A phenylalanine in a loop just past the end of a helix sat at the heart of the site modelled for this nanobody (VHH) on the probable excisionase HkaC. Every structure and every effect on binding described here came from computed models of the complex, and none was measured.

Target sequence: MQNDNHPDSLVDMKFMVRDSGFTSKYFYSQIKAGKLTPPQKFGRASRWPYQNYQNWKNQYLNPEKQKN

Starting nanobody: EVQLQASGGGLVQAGGSLRLSCAASRSISSLYALGWYRQAPGKQRELVASINRSGLRLYPDSVKGRFAISRDNAENTVYLQMNSLKPEDTAVYYCNTIDQSDRYFWGQGTQVTVSS

Co-folded model of the target and the binder:
Amino acid sequence: MQNDNHPDSLVDMKFMVRDSGFTSKYFYSQIKAGKLTPPQKFGRASRWPYQNYQNWKNQYLNPEKQKN
Amino acid sequence: EVQLQASGGGLVQAGGSLRLSCAASRSISSLYALGWYRQAPGKQRELVASINRSGLRLYPDSVKGRFAISRDNAENTVYLQMNSLKPEDTAVYYCNTIDQSDRYFWGQGTQVTVSS
């Protein structure tokens, strides 16, 4: 969906799957376990704040492999 | 459609290393992401590494610092370098991809067995 890197931007499941390489099933398990925030609902659409996704993603980064 | 073939598994002693390969049937440069998962007997399949199109690499804490994912676009192959292996790493390892149409494709697994 939207991918402009603004902290308040919203992303959808397709974006998170493409960006992380993790499956949608894994993301739903993370939400169920309370490790990723539940989506904001806009009708049938589910959205996450970009910053919430980025905070969740940080736990999977290897800082030594990702150093600038 | 993408066909994936994982290879490179085997028997290795604890502390040892293995390098897994995942050959793809088409160019991997256009795929959104590729990843490695593993499944031990009686356990659910779990992620061990992923790499997206921009080169971002992600790992769960259980393998961070020991495993490294990489890709070679010219060879249409993704690798998993596994170092400091532990008996707990024993599993069938699978590679997968998310193609440009958001479809998931999985390879056949390769067995990794780590003896104490």

Numbering runs sequentially along each chain and follows no antibody scheme. At the start, target Phe22 was met by binder Leu47, Ser50 and Leu58. CDR2 reached from target Asp19 and Ser20 across to the helix bearing Lys57 and Tyr60, while CDR3 faced target Val17, Arg18 and Thr23. Each variant added one mutation to the running best and was compared with it.

The predicted change in binding for N52K was a large decrease. Binder Asn52, in CDR2, had rested against target Asp19 and hydrogen-bonded to its backbone. With lysine there, the nanobody could not be placed reliably. A positive charge beside an aspartate looks attractive, but lysine was probably too long to reproduce the close backbone bond of a short amide.

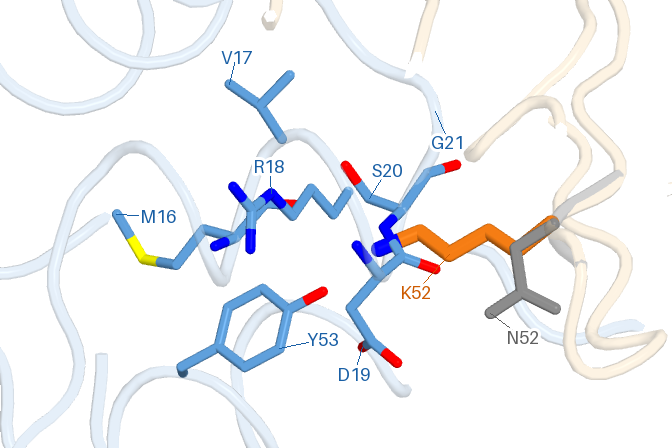
N52K overlaid on the earlier design's pose near target Arg18, Asp19 and Ser20, with the old side chain gray, the new one orange and target residues blue. In every panel, a dashed line is a polar contact in that particular model; only those that persist from model to model count as bonds in the text.

Next to the running best, the R57K variant was predicted to bind about equally well. Binder Arg57, in CDR2, had used its backbone to hydrogen-bond with target Gln66, whereas the lysine only grazed target Tyr60 and Leu61. The swap kept a long, positive side chain, and the lost bond apparently mattered little. The starting design remained the running best.

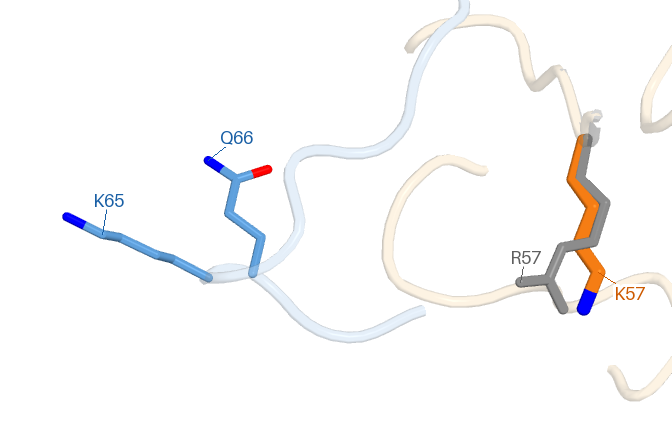
R57K beside target Lys65 and Gln66.

As a result of L34S, predicted affinity was gained, and this variant became the running best. Neither leucine nor serine at this CDR1 position made lasting contact with the target. Elsewhere, binder Tyr37 gained a hydrogen bond to the backbone of target Thr23, and binder Trp106 settled against the same threonine. The smaller side chain may have let neighbouring binder residues adjust to the target loop, which would make the benefit indirect.

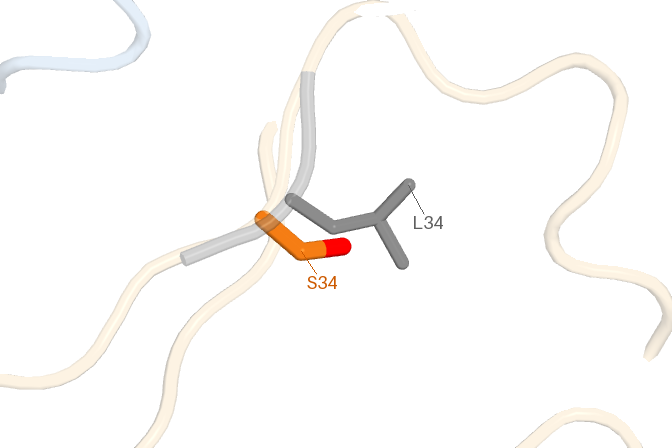
L34S, with no target residue near enough to be drawn.

Y59P, in CDR2, strongly disfavored binding in the model. The backbone of binder Tyr59 had been hydrogen-bonded to the backbone of target Tyr60, and the proline variant gave no dependable complex. Proline lacks an amide hydrogen and restricts the main chain, so it plausibly upset that pairing, although removal of the aromatic ring could also have been responsible.

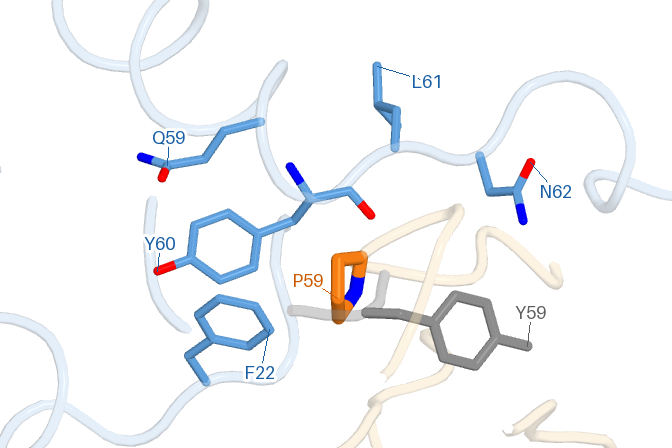
Y59P overlaid on the earlier design's pose, near target Phe22, Tyr60 and Asn62.

For L58M, the computed change in binding was a decrease. Binder Leu58, in CDR2, had nestled among target Ser20, Phe22, Lys57, Tyr60 and Leu61, and methionine kept all of these except Leu61. Binder Leu56 shifted from target Lys57 to Leu61, and binder Lys64 lost touch with target Asn62. Branched leucine probably filled this largely hydrophobic patch more snugly than flexible methionine.

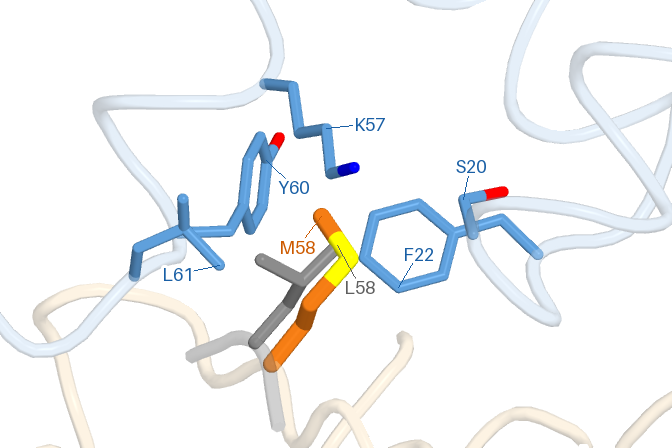
L58M among target Ser20, Phe22, Lys57, Tyr60 and Leu61.

Compared with the running best, the Y59M variant was expected to bind far worse. Where binder Tyr59 had paired with the main chain of target Tyr60, no trustworthy arrangement emerged. Methionine can make the same backbone bonds as tyrosine, so the result suggested a role for the ring itself, perhaps in holding this stretch of CDR2 in shape.

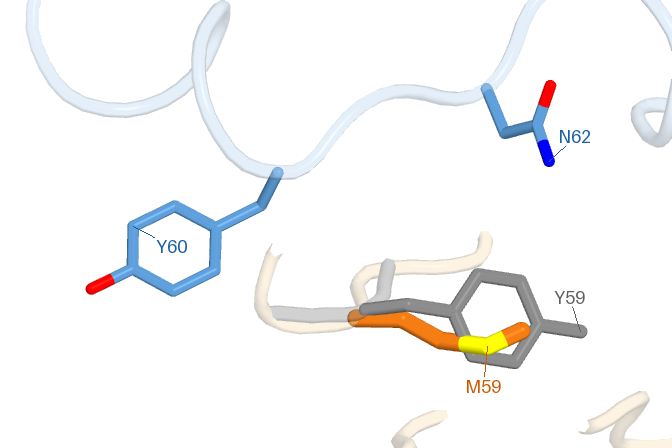
Y59M overlaid on the earlier design's pose, beside target Tyr60 and Asn62.

With Y104G, much of the predicted affinity was lost. Binder Tyr104, in CDR3, had lain against target Val17 and Thr23 and hydrogen-bonded to the backbone of target Ser24. The glycine variant had no well-defined position on the target. Glycine offers nothing to reach those residues with, and it may also have loosened CDR3.

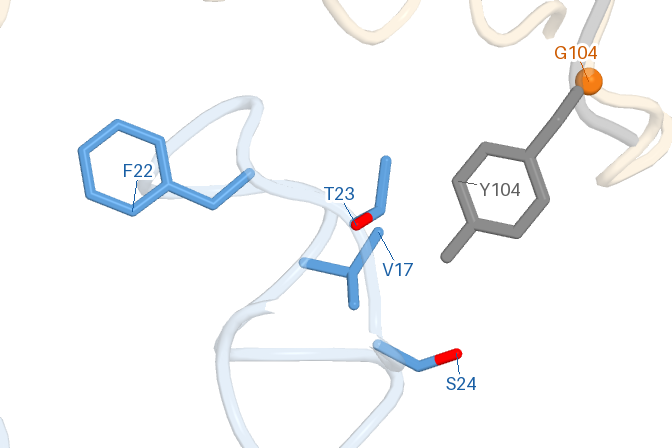
Y104G overlaid on the earlier design's pose, near target Val17, Thr23 and Ser24.

D102G, also in CDR3, weighed heavily against modelled binding. Binder Asp102 had formed a salt bridge with target Arg18, and without it the placement of the nanobody became uncertain. The simplest reading was that the arginine needed an acidic partner here, though the flexibility of glycine could have contributed.

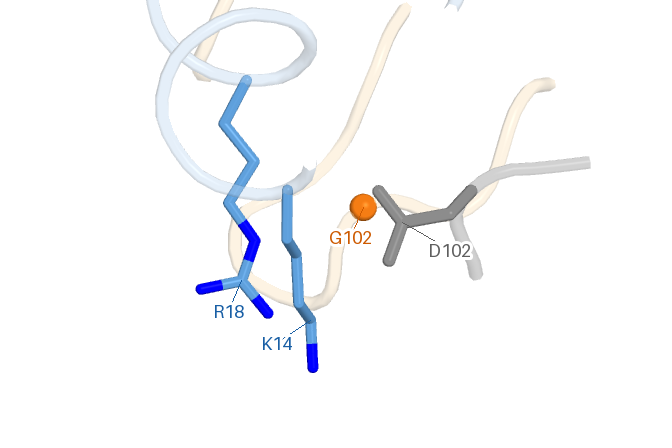
D102G with target Lys14 and Arg18.

The predicted effect of N52H was a steep drop in binding. Binder Asn52 had bonded to the backbone of target Asp19, and histidine yielded no reliable complex. Histidine can also donate and accept hydrogen bonds, so polarity alone seemed insufficient. Its ring was probably too bulky, or held its nitrogens at an unsuitable angle.

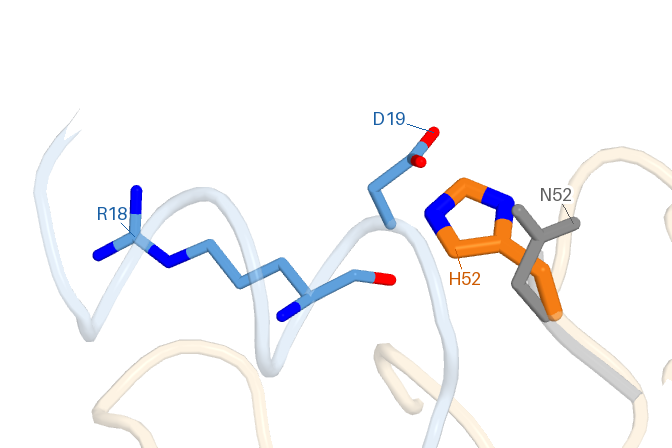
N52H overlaid on the earlier design's pose, beside target Arg18 and Asp19.

Set against the running best, the Y104R variant was predicted to bind better, and the mutation was carried forward alongside L34S. Arginine kept the tyrosine's contact with target Thr23, gave up Val17 and Ser24, and hydrogen-bonded to the backbone of target Gly21 and Phe22. Binder Tyr37 left target Thr23 to bond with the Gly21 backbone, binder Asn52 gained a bond to the target Asp19 side chain, and binder Ser50 stopped leaning on target Gly21. Backbone carbonyls near the end of a helix often lack partners, which may explain why a long side chain rich in hydrogen-bond donors suited this spot.

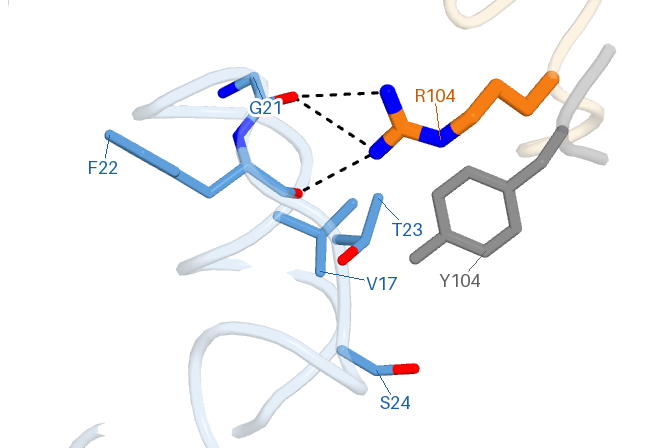
Y104R with target Val17, Gly21, Phe22, Thr23 and Ser24.

When Y59P was made on the updated running best, a great deal of predicted affinity was lost. Binder Tyr59 had been touching target Asn62 as well as pairing with the target Tyr60 backbone, and proline again left the complex unresolved. The new bonds from CDR3 evidently could not compensate for this change in CDR2.

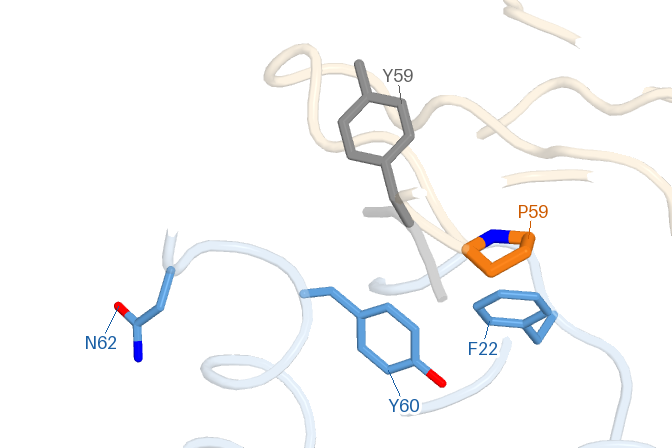
Y59P with target Phe22, Tyr60 and Asn62.

Within CDR2, N52L strongly disfavored predicted binding. Binder Asn52 had by then been bonding to both the backbone and the side chain of target Asp19, and the leucine variant found no convincing fit. Leucine is close to asparagine in size but has no polar group, which pointed to the hydrogen bonds as an important part of this position's contribution.

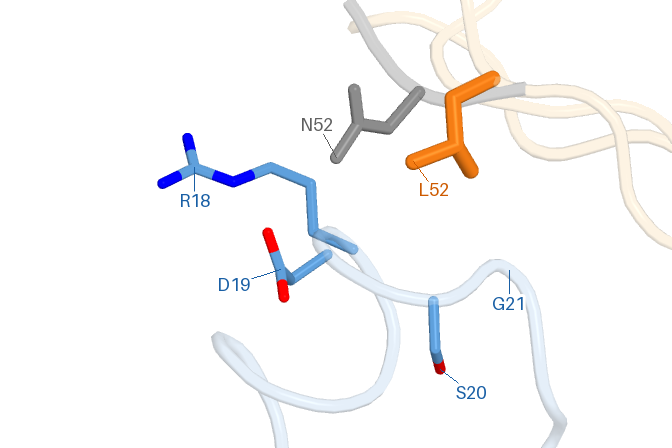
N52L near target Arg18, Asp19, Ser20 and Gly21.

The computed change for I98V was a large decrease in binding. Binder Ile98, in CDR3, had pressed against target Val17, which the shorter valine scarcely reached. Binder Tyr37 also lost its bond to the target Gly21 backbone, while binder Leu58 picked up contact with target Phe22. So large a cost for a single carbon suggested that close hydrophobic packing here helped seat the neighbouring target loop.

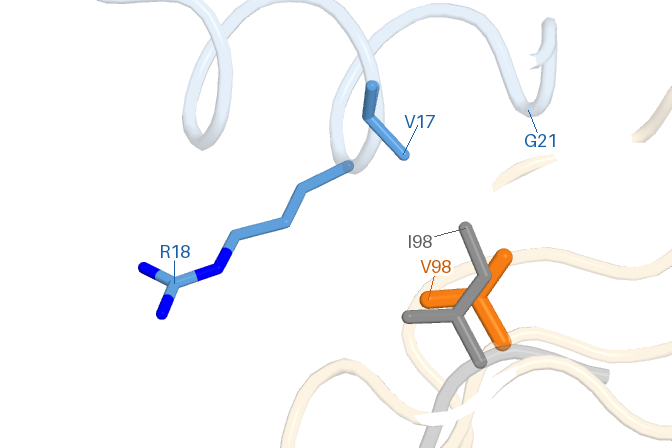
I98V facing target Val17, Arg18 and Gly21.

Relative to the running best, the L58W variant bound far worse in the model. Binder Leu58 had sat among target Ser20, Lys57, Tyr60 and Leu61. The nanobody now adopted a different pose, with the tryptophan against target Lys32 and Ala33. The indole was probably too large for the original pocket.

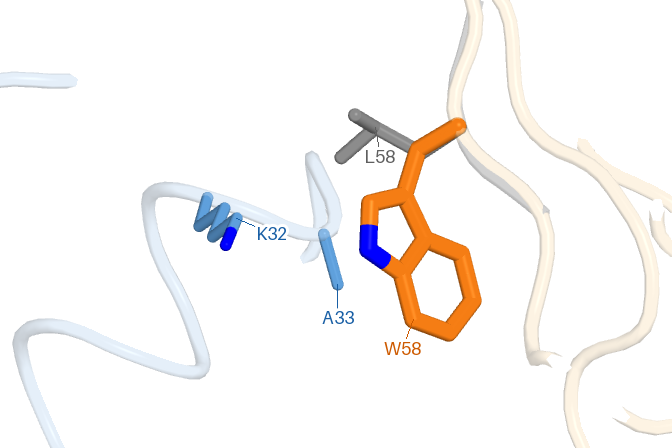
L58W near target Lys32 and Ala33, with the earlier binder overlaid on the variant's pose.

As a result of R57K, this time in the presence of L34S and Y104R, predicted affinity was essentially neither gained nor lost. Binder Arg57 had only brushed target Tyr60, Leu61 and Gln66. The lysine hydrogen-bonded to the backbone of target Lys65 and Asn68, lay against Asn68, and bonded through its own backbone to target Gln66. These contacts were at the very end of the target chain, where mobility may have made them worth little. The mutation was not kept.

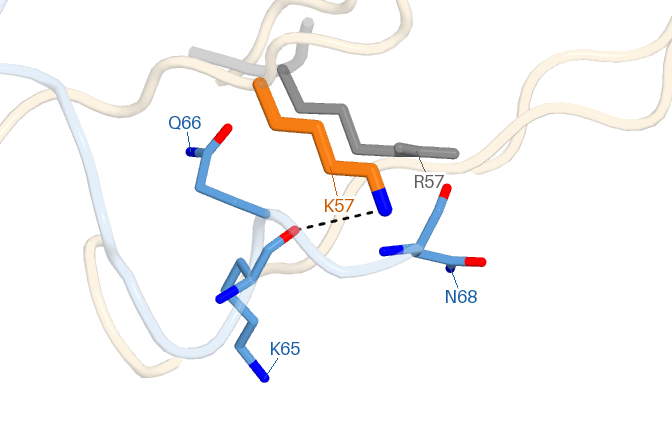
R57K with target Lys65, Gln66 and Asn68.

L58Y, in CDR2, was predicted to work strongly against binding. Binder Leu58 had bridged target Ser20 and the patch around target Tyr60, but the tyrosine variant could not be positioned with confidence. As with tryptophan, a rigid aromatic ring probably did not fit, and its hydroxyl may have been costly to bury.

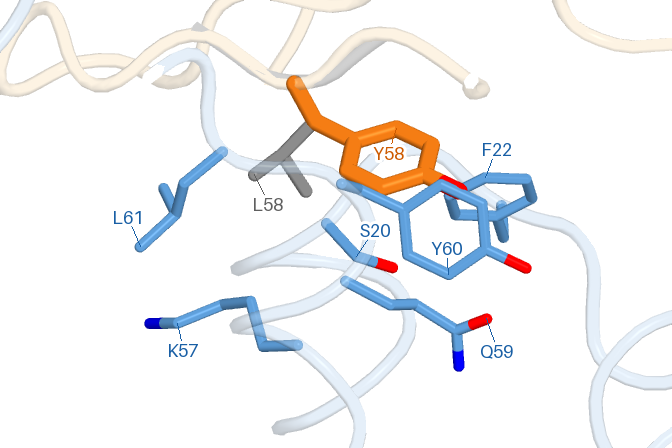
L58Y overlaid on the earlier design's pose, among target Ser20, Phe22, Lys57, Tyr60 and Leu61.

For Y59L, the modelled change in binding was a sharp decrease. Leucine preserved the main-chain bond with target Tyr60 but lost the tyrosine's contact with target Asn62, as did binder Lys64. New contacts from binder Leu58 to target Phe22 and from binder Ile98 to target Gly21 did not make up the difference. The backbone bond was thus not enough, and the ring may have supported both the local binder structure and its fit against Asn62.

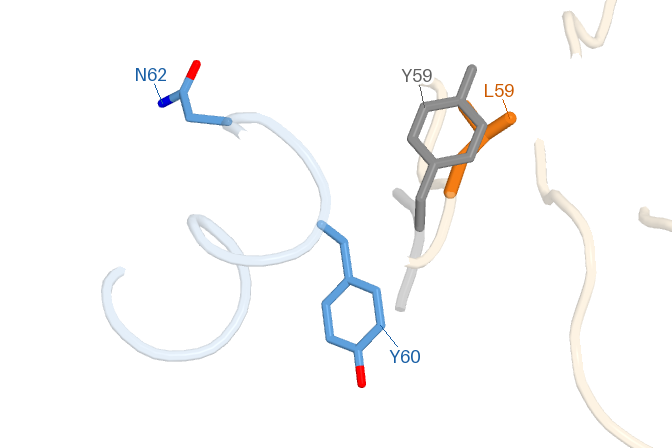
Y59L beside target Tyr60 and Asn62.

Next to the running best, the Y32E variant was expected to bind worse. Binder Tyr32, in CDR1, had lain against target Arg18, and glutamate did the same without forming a salt bridge. Binder Gln100 gained a bond from its backbone to that arginine, and binder Ile98 reached target Gly21, so the contacts did not readily explain the decline. Possibly a flat ring served the arginine better than another acid, since binder Asp102 already supplied one.

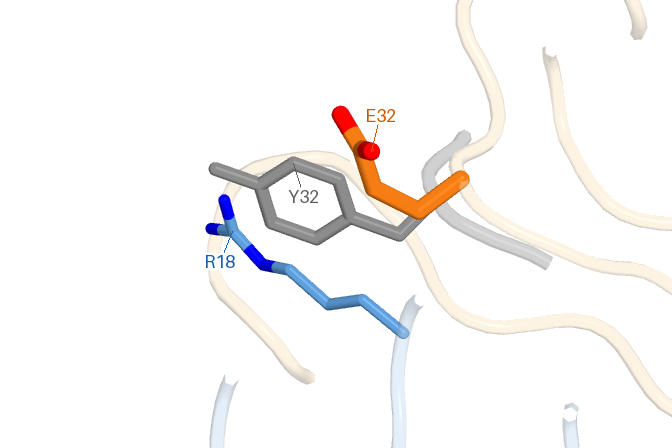
Y32E beside target Arg18.

Through R104H, much of the computed affinity was lost. Binder Arg104 had bonded to the backbone of target Gly21 and Phe22 and rested on Thr23, whereas histidine gave no credible complex. Being shorter than both arginine and tyrosine, it probably could not reach the target backbone as they had.

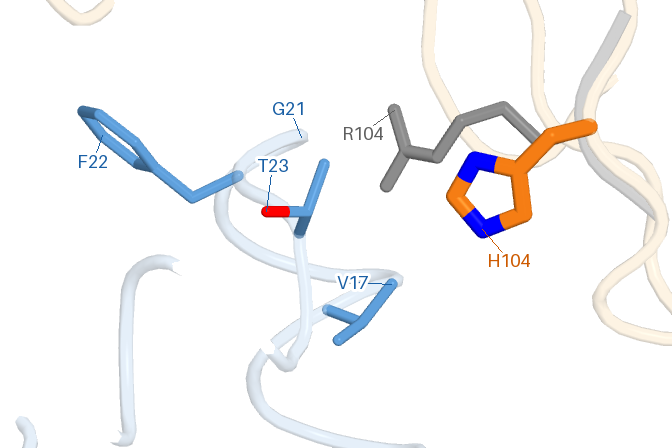
R104H overlaid on the earlier design's pose, near target Val17, Gly21, Phe22 and Thr23.

The best design overall carried L34S and Y104R. It was predicted to bind far better than the starting nanobody, and its interface was modelled with confidence.

Final nanobody: EVQLQASGGGLVQAGGSLRLSCAASRSISSLYASGWYRQAPGKQRELVASINRSGLRLYPDSVKGRFAISRDNAENTVYLQMNSLKPEDTAVYYCNTIDQSDRRFWGQGTQVTVSS

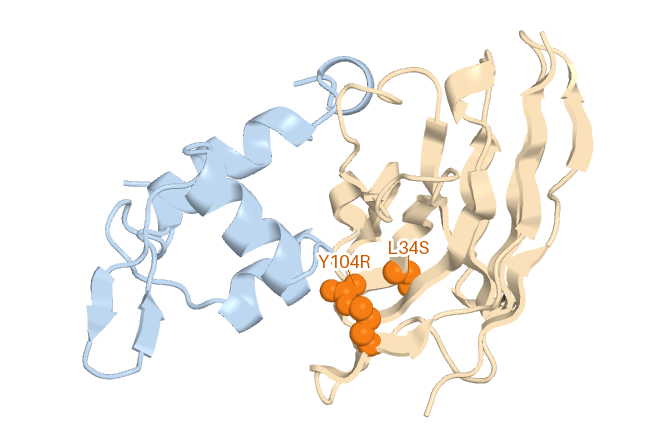
The whole final complex, with the target pale blue, the binder pale orange and the side chains changed by L34S and Y104R as orange spheres.

Taken together, the predictions favored a binder that hydrogen-bonded to the target backbone from Asp19 to Phe22. Binder Asn52, Ser50, Tyr37 and Arg104 did this, with a short amide preferred at 52 and a long hydrogen-bond donor at 104. On one side, they favored isoleucine at binder 98 against target Val17, an acid at binder 102 for target Lys14 and Arg18, and tyrosine over glutamate at binder 32. On the other, they favored leucine at binder 58 and tyrosine at binder 59 against the region around target Tyr60, where binder Leu56, Pro60 and Lys64 also made contact but were never varied. Away from direct contact, serine was preferred to leucine at binder 34, while binder 57 accepted either arginine or lysine.

The predictions argued against longer, bulkier or nonpolar replacements for binder Asn52, aromatic rings or methionine at 58, and proline or nonaromatic chains at 59. They also disfavored shortening the CDR3 side chains at 98, 102 and 104, even by as little as one carbon in the case of Ile98.